# Antibody Fv design against a plasmid stabilization system protein

The target is a plasmid stabilization system protein from unclassified Candidatus Peregrinibacteria.

Target sequence: MDKIQKFLLKLNTANRITLLEALNDVKALNLEKYDIKQLQGFRSIFRLRKGKIRIIFRKDGDIGTLLDISYRKDAYRK

Starting Fv, numbered sequentially along each chain: VH: EVQLQQSGPELVKPGASVKISCKASGYSITKNDLNWMKQSPEKSLEWIGEIIARFNSITDNQKFKAKATLTVDKSSSTAYMQLKSLTSEDSAVYYCARWRSDYWGQGTSVTVSS VL: DIVLTQSPASLAVSLGQRATISCRASESLLFVGKNYLQWYQQKPGQPPKVLIYAASNLASGVPARFSGSGSGTDFSLNIHPVEEDDIAMYFCQQSKKDPVTFGGGTKLEIK

Backbone model:
């Protein structure tokens, strides 16, 4: 949460609104409109991508739990 | 070369506690998830919980929440499961596993004598 | 919890014939275009070994005579041709929803 709050403060208003919508959609696992991939090596961890924004979350049954946010190019997959 | 090495068999009395270790060698335990399973002779495999050390995440099966406590020591690349208040129903083989690459520990037999 | 029902509980098959093991889930295992269903083989005194992940993908090093099919709630593991090395217990497992759950198992024997 503290890391998320710091990240939100860096964004302009339009990007903040976009991120907040995505966070709510992650919590509800309402994910059809997003680019979603499972992180290699982790059973329940996914990456959501929307424009410049990347969200790492864990699927906990019917809810999503936020783990991390970034908005630079993801160098994760090889 | 990648291995999950579990502690040896335990023979204990009812009411005791045991702590099972699972040491990752050939890789760091912080790179992958680690899951714990119970297998008794009369039941299928049961999932106890998952540790993802990188994200400080522990997820427990509610059925085992009062029975099992999962911890990890990142510096020694070792995960632990403590089982408390043991009864004969806890007699089983317990496995740790890294599921993505199908690495399983050899299993730890726990026998609770009546 | 998602209940996985396997059938049959025990199966005897002649060498070279086909073995089919069924797994039915109490709710759909489909999530974002992927079925979260695995098949495991377990021989006596050994830990389980994954055969199939995501319903139909053959795991590395597993012979092509193993195959998985199905989607949603109904899944099958096929072994053809059956060999003596296939004598084992077989389990399905779902990883869509916590708690992770397993089927009750199917014992495969050669007759």
């Amino acid at each position: 949460m503290d890391k998320i709050q710091k990240f939100l403060l860096k964004l302009n208003t339009a990007n903040r609104i976009t991120l907040l919508e995505a966070l709510n959609d992650v919590k509800a696992l309402n994910l059809e409109k997003y680019d979603i991939k499972q992180l290699q090596g982790f059973r329940s961890i996914f990456r959501l991508r929307k424009g410049k924004i990347r969200i790492i979350f864990r699927k906990d049954g019917d809810i999503g739990t936020l783990l991390d946010i970034s908005y630079r190019k993801d160098a994760y997959r090889k | 070369e990648v291995q999950l090495q579990q502690s040896g068999p335990e023979l204990v009395k009812p009411g005791a506690s045991v702590k099972i270790s699972c040491k990752a060698s050939g890789y760091s335990i912080t790179k992958n998830d680690l899951n714990w399973m119970k297998q008794s002779p009369e039941k299928s495999l049961e999932w106890i919980g998952e540790i993802i050390a990188r994200f400080n995440s522990i997820t427990d099966n509610q059925k085992f929440k009062a029975k099992a406590t999962l911890t990890v020591d990142k510096s020694s690349s070792t995960a632990y499961m403590q089982l408390k208040s043991l009864t004969s129903e806890d007699s089983a083989v317990y496995y740790c596993a890294r599921w993505r690459s199908d690495y399983w520990g050899q299993g730890t037999s726990v026998t609770v004598s009546s | 919890d998602i209940v996985l029902t396997q059938s049959p509980a025990s199966l005897a098959v002649s060498l070279g014939q086909r073995a089919t093991i069924s797994c039915r889930a109490s709710e759909s295992l489909l999530f974002v275009g992927k079925n979260y269903l695995q098949w495991y083989q377990q021989k006596p005194g050994q830990p389980p070994k994954v055969l199939i992940y995501a319903a139909s993908n053959l795991a590395s090093g597993v012979p092509a005579r193993f195959s998985g099919s199905g989607s949603g709630t109904d899944f099958s593991l096929n072994i053809h041709p059956v060999e003596e090395d296939d004598i084992a217990m077989y389990f399905c497992q779902q990883s869509k929803k916590d708690p992770v759950t397993f089927g009750g198992g199917t014992k495969l024997e050669i007759k």

Every structure and outcome here is a computational prediction, not a measurement.

1. The binder with heavy Asp33→Leu and light Lys97→Arg is a weaker predicted hit than the starting sequence. Heavy Asp33 originally grazes the target's Gly41–Arg43 loop, while light Lys97 forms a salt bridge with target Asp62. The mutant has no reliable pose. Since arginine keeps the charge, I suspect the leucine, though the edits aren't separated.

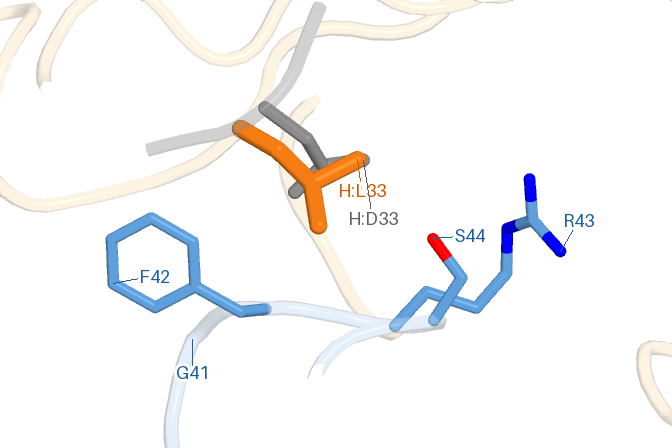
Heavy Asp33→Leu beside target Gly41–Ser44, with the old side chain gray, the new one orange and the target blue. Dashes in these pictures mark polar contacts in a single prediction; some don't hold up in repeat predictions, and the text doesn't count them.

2. For this binder, heavy Lys31→Asp with heavy Arg100→Glu greatly helps predicted binding, and the mutant becomes the parent sequence. Heavy 31 still only skims the target loop; Glu100 just reaches target Gln38, whereas arginine had no lasting partner. Light Tyr36 gains a hydrogen bond to that glutamine, and heavy Asn32 loses one to target Gly41. These contacts hardly explain so large a gain, but shedding positive charge may suit this basic target.

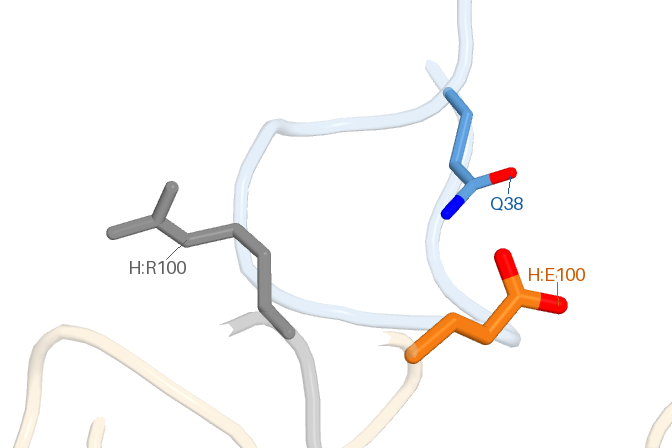
Heavy Arg100→Glu near target Gln38, with the old binder laid onto the new pose.

3. My read on heavy Asp31→Ser with heavy Arg54→Tyr: probably a large loss in predicted affinity. In the parent sequence, Asp31 brushes target Gln40–Phe42 and Arg54 rests against target Phe42. The mutant cannot be placed with confidence, so I can't tell lost charge from disturbed packing.

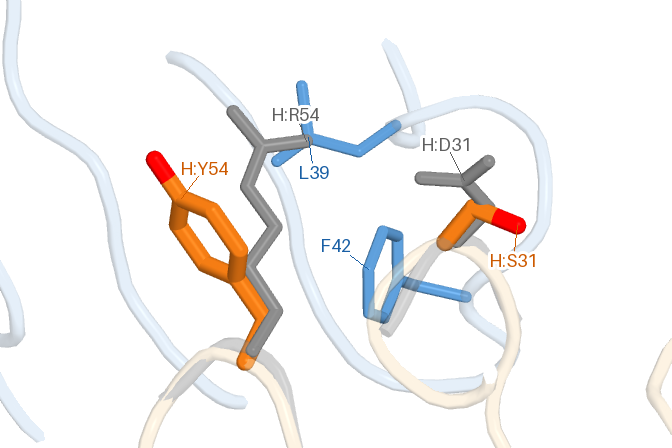
Heavy Asp31→Ser and Arg54→Tyr with target Leu39 and Phe42.

4. When heavy Asn32→Gln and Asp33→Val are introduced, the modelled complex is much weaker. Heavy Asn32 lies against target Gly41, and heavy Asp33 by now touches target Phe42 and hydrogen-bonds to the backbone on either side of it. No dependable pose emerges for the mutant. So close an approach may leave little room for longer or branched side chains.

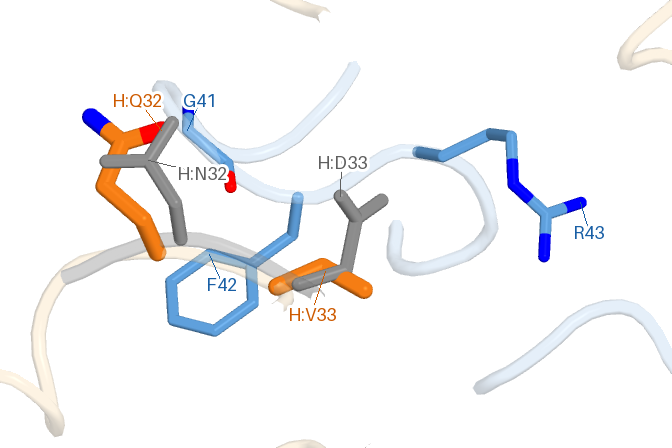
Heavy Asn32→Gln and Asp33→Val beside target Gly41–Arg43.

5. The binder with heavy Asp33→Ala and Trp99→Asp is a stronger predicted hit than the parent sequence, and both edits carry forward. Ala33 keeps the backbone hydrogen bond to target Gly41 and the contact with Phe42, but gives up the bond to target Arg43's backbone. Where tryptophan simply leaned on that arginine, Asp99 supplies the missing bond and adds a salt bridge. The edits look complementary, and neither earns the credit alone.

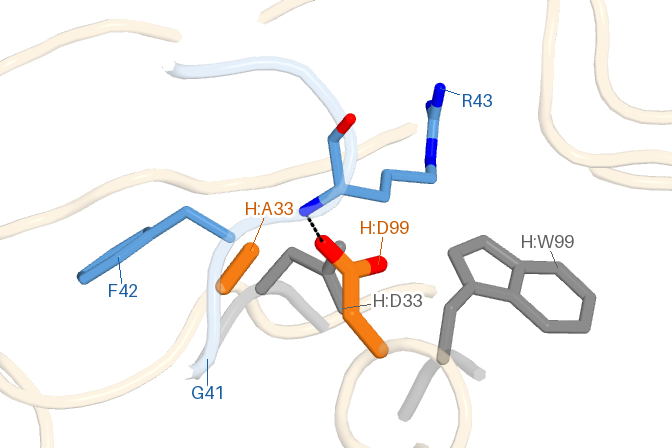
Heavy Asp33→Ala and Trp99→Asp beside target Gly41–Arg43.

6. For this binder, heavy Ala33→Trp with heavy Asp99→Ser severely hinders predicted binding. The mutant has no trustworthy pose. Plausibly, tryptophan cannot fit where alanine meets target Gly41 and Phe42, while serine cannot replace the salt bridge to target Arg43.

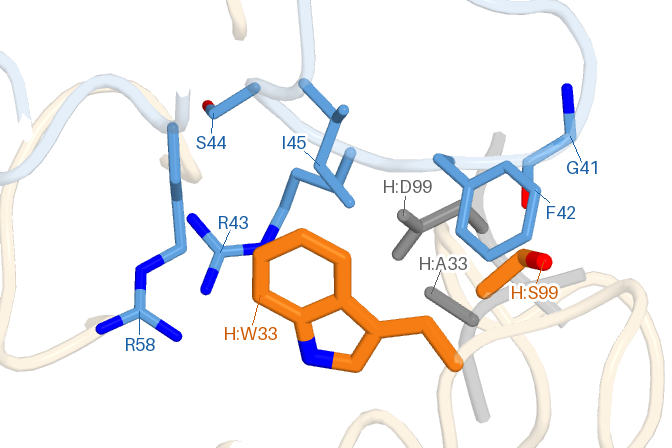
Heavy Ala33→Trp and Asp99→Ser with target Gly41–Ile45 and Arg58.

7. My read on heavy Phe55→Leu with heavy Ser57→Gly: probably no real difference in predicted affinity, so the parent sequence stays. Phenylalanine covers target Leu39, Ile56 and Leu67, whereas leucine reaches only Leu67; glycine drops serine's faint contact with target Arg58. Salt bridges from heavy Glu50 to target Arg58 and light Lys97 to target Asp62 also go. The contacts don't explain why this is tolerated.

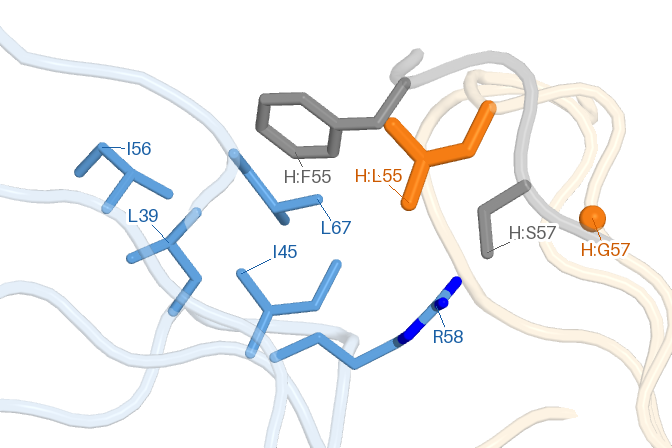
Heavy Phe55→Leu and Ser57→Gly among target Leu39, Ile56, Arg58 and Leu67.

8. When heavy Phe55→Tyr and light Phe31→Val are introduced, the computed complex is much weaker. Tyrosine stays on the hydrophobic patch, trading target Leu39 for Ile45. Light Phe31 lies against target Leu31, Phe46 and Lys59, but valine scarcely reaches Lys59, and light Val32 and Tyr36 let go of target Ile36 and Phe46. I suspect this lost packing outweighs new heavy-chain hydrogen bonds, although tyrosine's hydroxyl could also cost something.

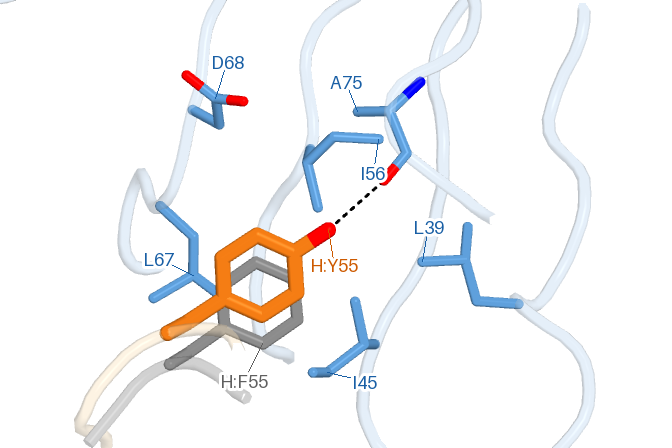
Heavy Phe55→Tyr among target Leu39, Ile45, Ile56 and Leu67.

9. The binder with heavy Asn35→Gln and Glu50→Tyr is a far weaker predicted hit than the parent sequence. Gln35 turns a marginal contact with target Arg43 into a hydrogen bond, but Tyr50 merely rests on Arg43, where glutamate paired with both it and target Arg58. Heavy Phe55 also slips off target Leu39 and Ile56. A bulky neutral ring probably suits these arginines poorly.

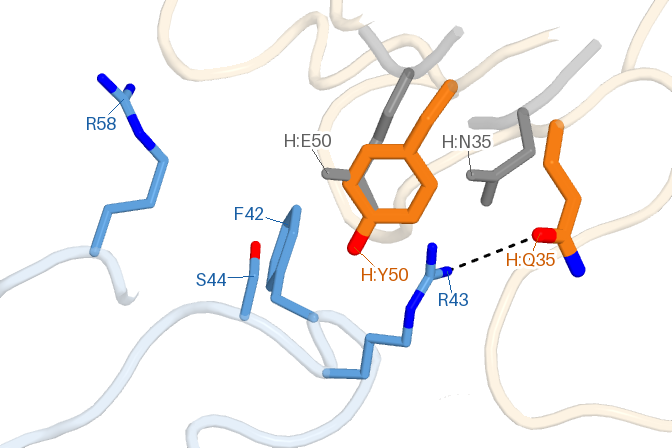
Heavy Asn35→Gln and Glu50→Tyr with target Phe42–Ser44 and Arg58.

10. For this binder, heavy Asp99→Thr with light Val32→Ile is predicted to be binding-neutral, and neither edit is kept. Threonine still touches target Arg43, without the salt bridge or hydrogen bond. Isoleucine keeps target Ile36 and adds Phe46, while light Ser95 gains a backbone hydrogen bond to target Arg43. Either the aspartate is dispensable or these gains offset its loss.

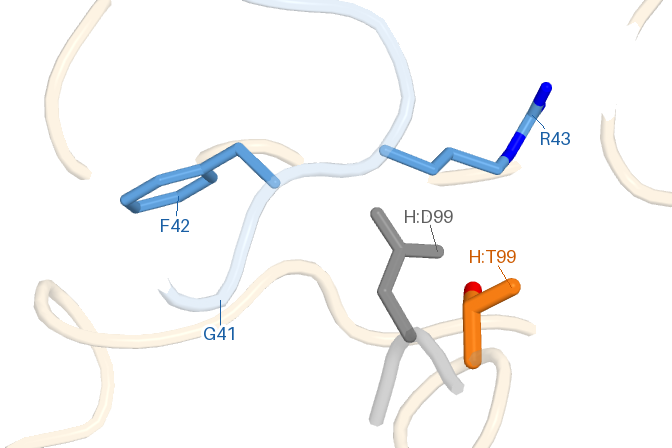
Heavy Asp99→Thr beside target Gly41–Arg43.

11. My read on heavy Ala33→Tyr with heavy Asp99→Leu: probably a steep fall in predicted affinity. The mutant's placement is uncertain. Leucine cannot pair with target Arg43 as aspartate does, but uncharged threonine is tolerated there, so I lean toward tyrosine crowding target Gly41 and Phe42.

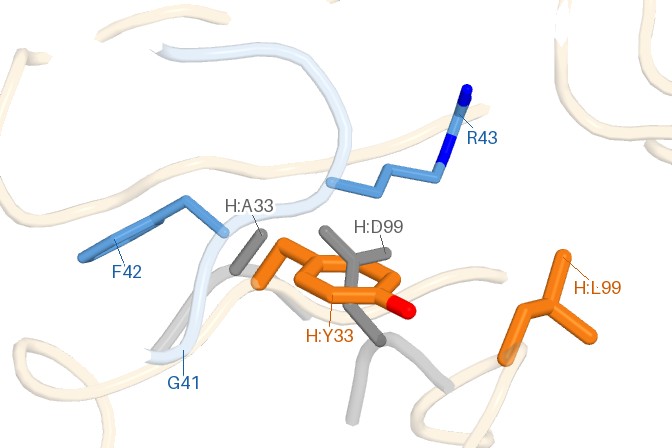
Heavy Ala33→Tyr and Asp99→Leu beside target Gly41–Arg43.

12. When heavy Phe55→Thr and light Val100→Ala are introduced, the predicted complex is much weaker, with no convincing pose. Light Val100 only grazes target Arg43, whereas heavy Phe55 spans the hydrophobic patch. Small, polar threonine seems the likelier cause, though the valine may help support its own loop.

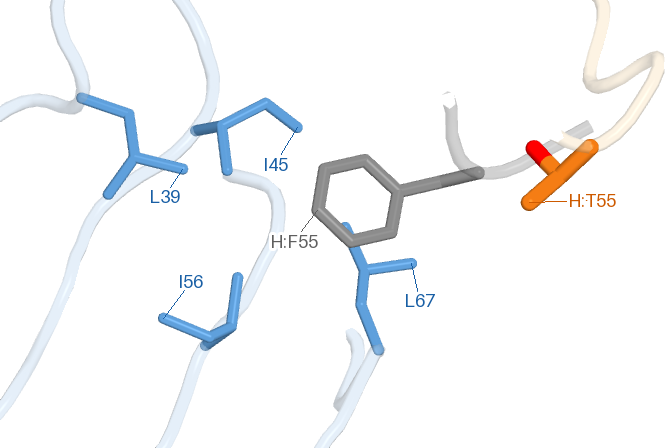
Heavy Phe55→Thr laid onto the earlier design's pose, with target Leu39, Ile45, Ile56 and Leu67.

13. The binder with heavy Ser57→Ile and light Ser95→Gly is a stronger predicted hit and becomes the parent sequence. Both serines make only glancing contacts. Heavy Ile57 now lies against target Arg58 and Leu67, and the light Gly95 backbone hydrogen-bonds to target Arg43. Light Tyr36 moves from target Phe46 to Arg43, while heavy Glu50 loses its bridge to Arg58. Wider nonpolar coverage and a closer fit around Arg43 may both contribute.

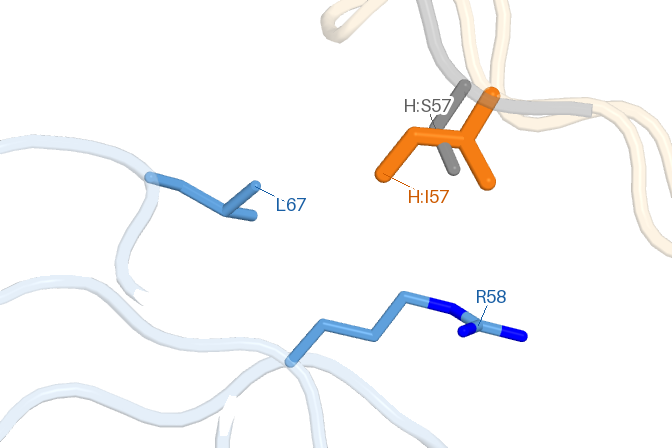
Heavy Ser57→Ile with target Arg58 and Leu67.

14. For this binder, heavy Asp99→Tyr with light Val32→Met leaves predicted binding about the same, and the parent sequence stands. Tyrosine exchanges the salt bridge for packing along target Gly41–Arg43 and hydrogen-bonds to target Gln38, as heavy Glu100 stops doing so. Methionine keeps target Ile36 and picks up target Leu31, which light Phe31 releases. Contacts largely change hands, which may explain the tie.

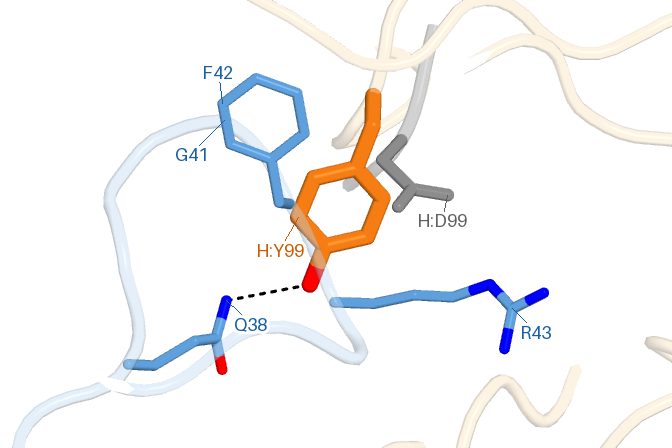
Heavy Asp99→Tyr with target Gln38 and Gly41–Arg43.

15. My read on heavy Phe55→Ile with heavy Glu100→Gln: probably a loss in predicted affinity. Of target Leu39, Ile45, Ile56 and Leu67, the new isoleucine retains only Leu67. Glutamine loses glutamate's hydrogen bond to target Gln38 and hardly touches Arg43. Heavy Ile57 also leaves target Leu67, and light Asp98 loses its bridge to target Arg58. Since leucine at heavy 55 is tolerated with similarly reduced packing, the lost charge or isoleucine's branching may matter.

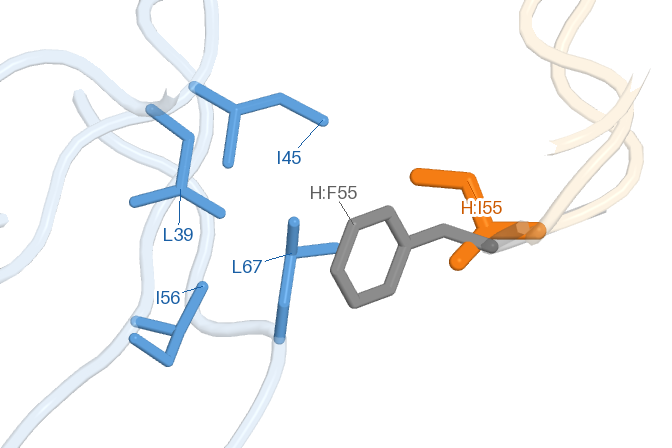
Heavy Phe55→Ile among target Leu39, Ile45, Ile56 and Leu67.

The best design is mutant 13, predicted to bind far better than the start through a confidently modelled interface. It carries heavy Lys31→Asp, Asp33→Ala, Ser57→Ile, Trp99→Asp and Arg100→Glu, plus light Ser95→Gly.

Final sequence: VH: EVQLQQSGPELVKPGASVKISCKASGYSITDNALNWMKQSPEKSLEWIGEIIARFNIITDNQKFKAKATLTVDKSSSTAYMQLKSLTSEDSAVYYCARDESDYWGQGTSVTVSS VL: DIVLTQSPASLAVSLGQRATISCRASESLLFVGKNYLQWYQQKPGQPPKVLIYAASNLASGVPARFSGSGSGTDFSLNIHPVEEDDIAMYFCQQGKKDPVTFGGGTKLEIK

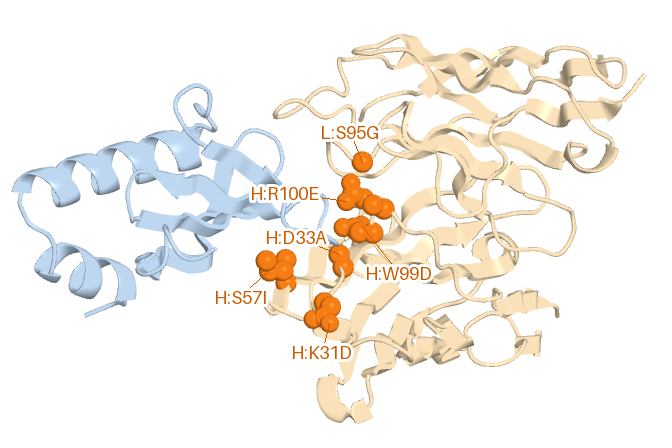
The whole final complex, target pale blue and binder pale orange, with side chains that differ from the start as orange spheres.

Because the edits come in pairs, preferences at single positions remain inferences. The predictions favor an acidic binder surface: heavy Glu50 and Asp99 at target Arg43, light Asp98 at target Arg43 and Arg58, heavy Glu100 at target Gln38, and heavy Asp31 at the rim. Heavy 99 looks adaptable, accepting threonine or tyrosine alongside a larger residue at light 32. Small residues suit the closest approaches to the target's Gly41–Arg43 loop, where heavy Ala33 and light Gly95 bond through their backbones.

The predictions also favor hydrophobic cover on either side, with heavy Ile52, Phe55 and Ile57 over the target's Phe42, Ile45 and Leu67 region, and light Phe31 and Val32 over target Leu31, Ile36 and Phe46. They argue against bulky or branched hydrophobic residues at heavy 33, a ring in place of heavy Glu50, polar replacements for heavy Phe55, shrinking light Phe31, and positive charge at heavy 31 and 100.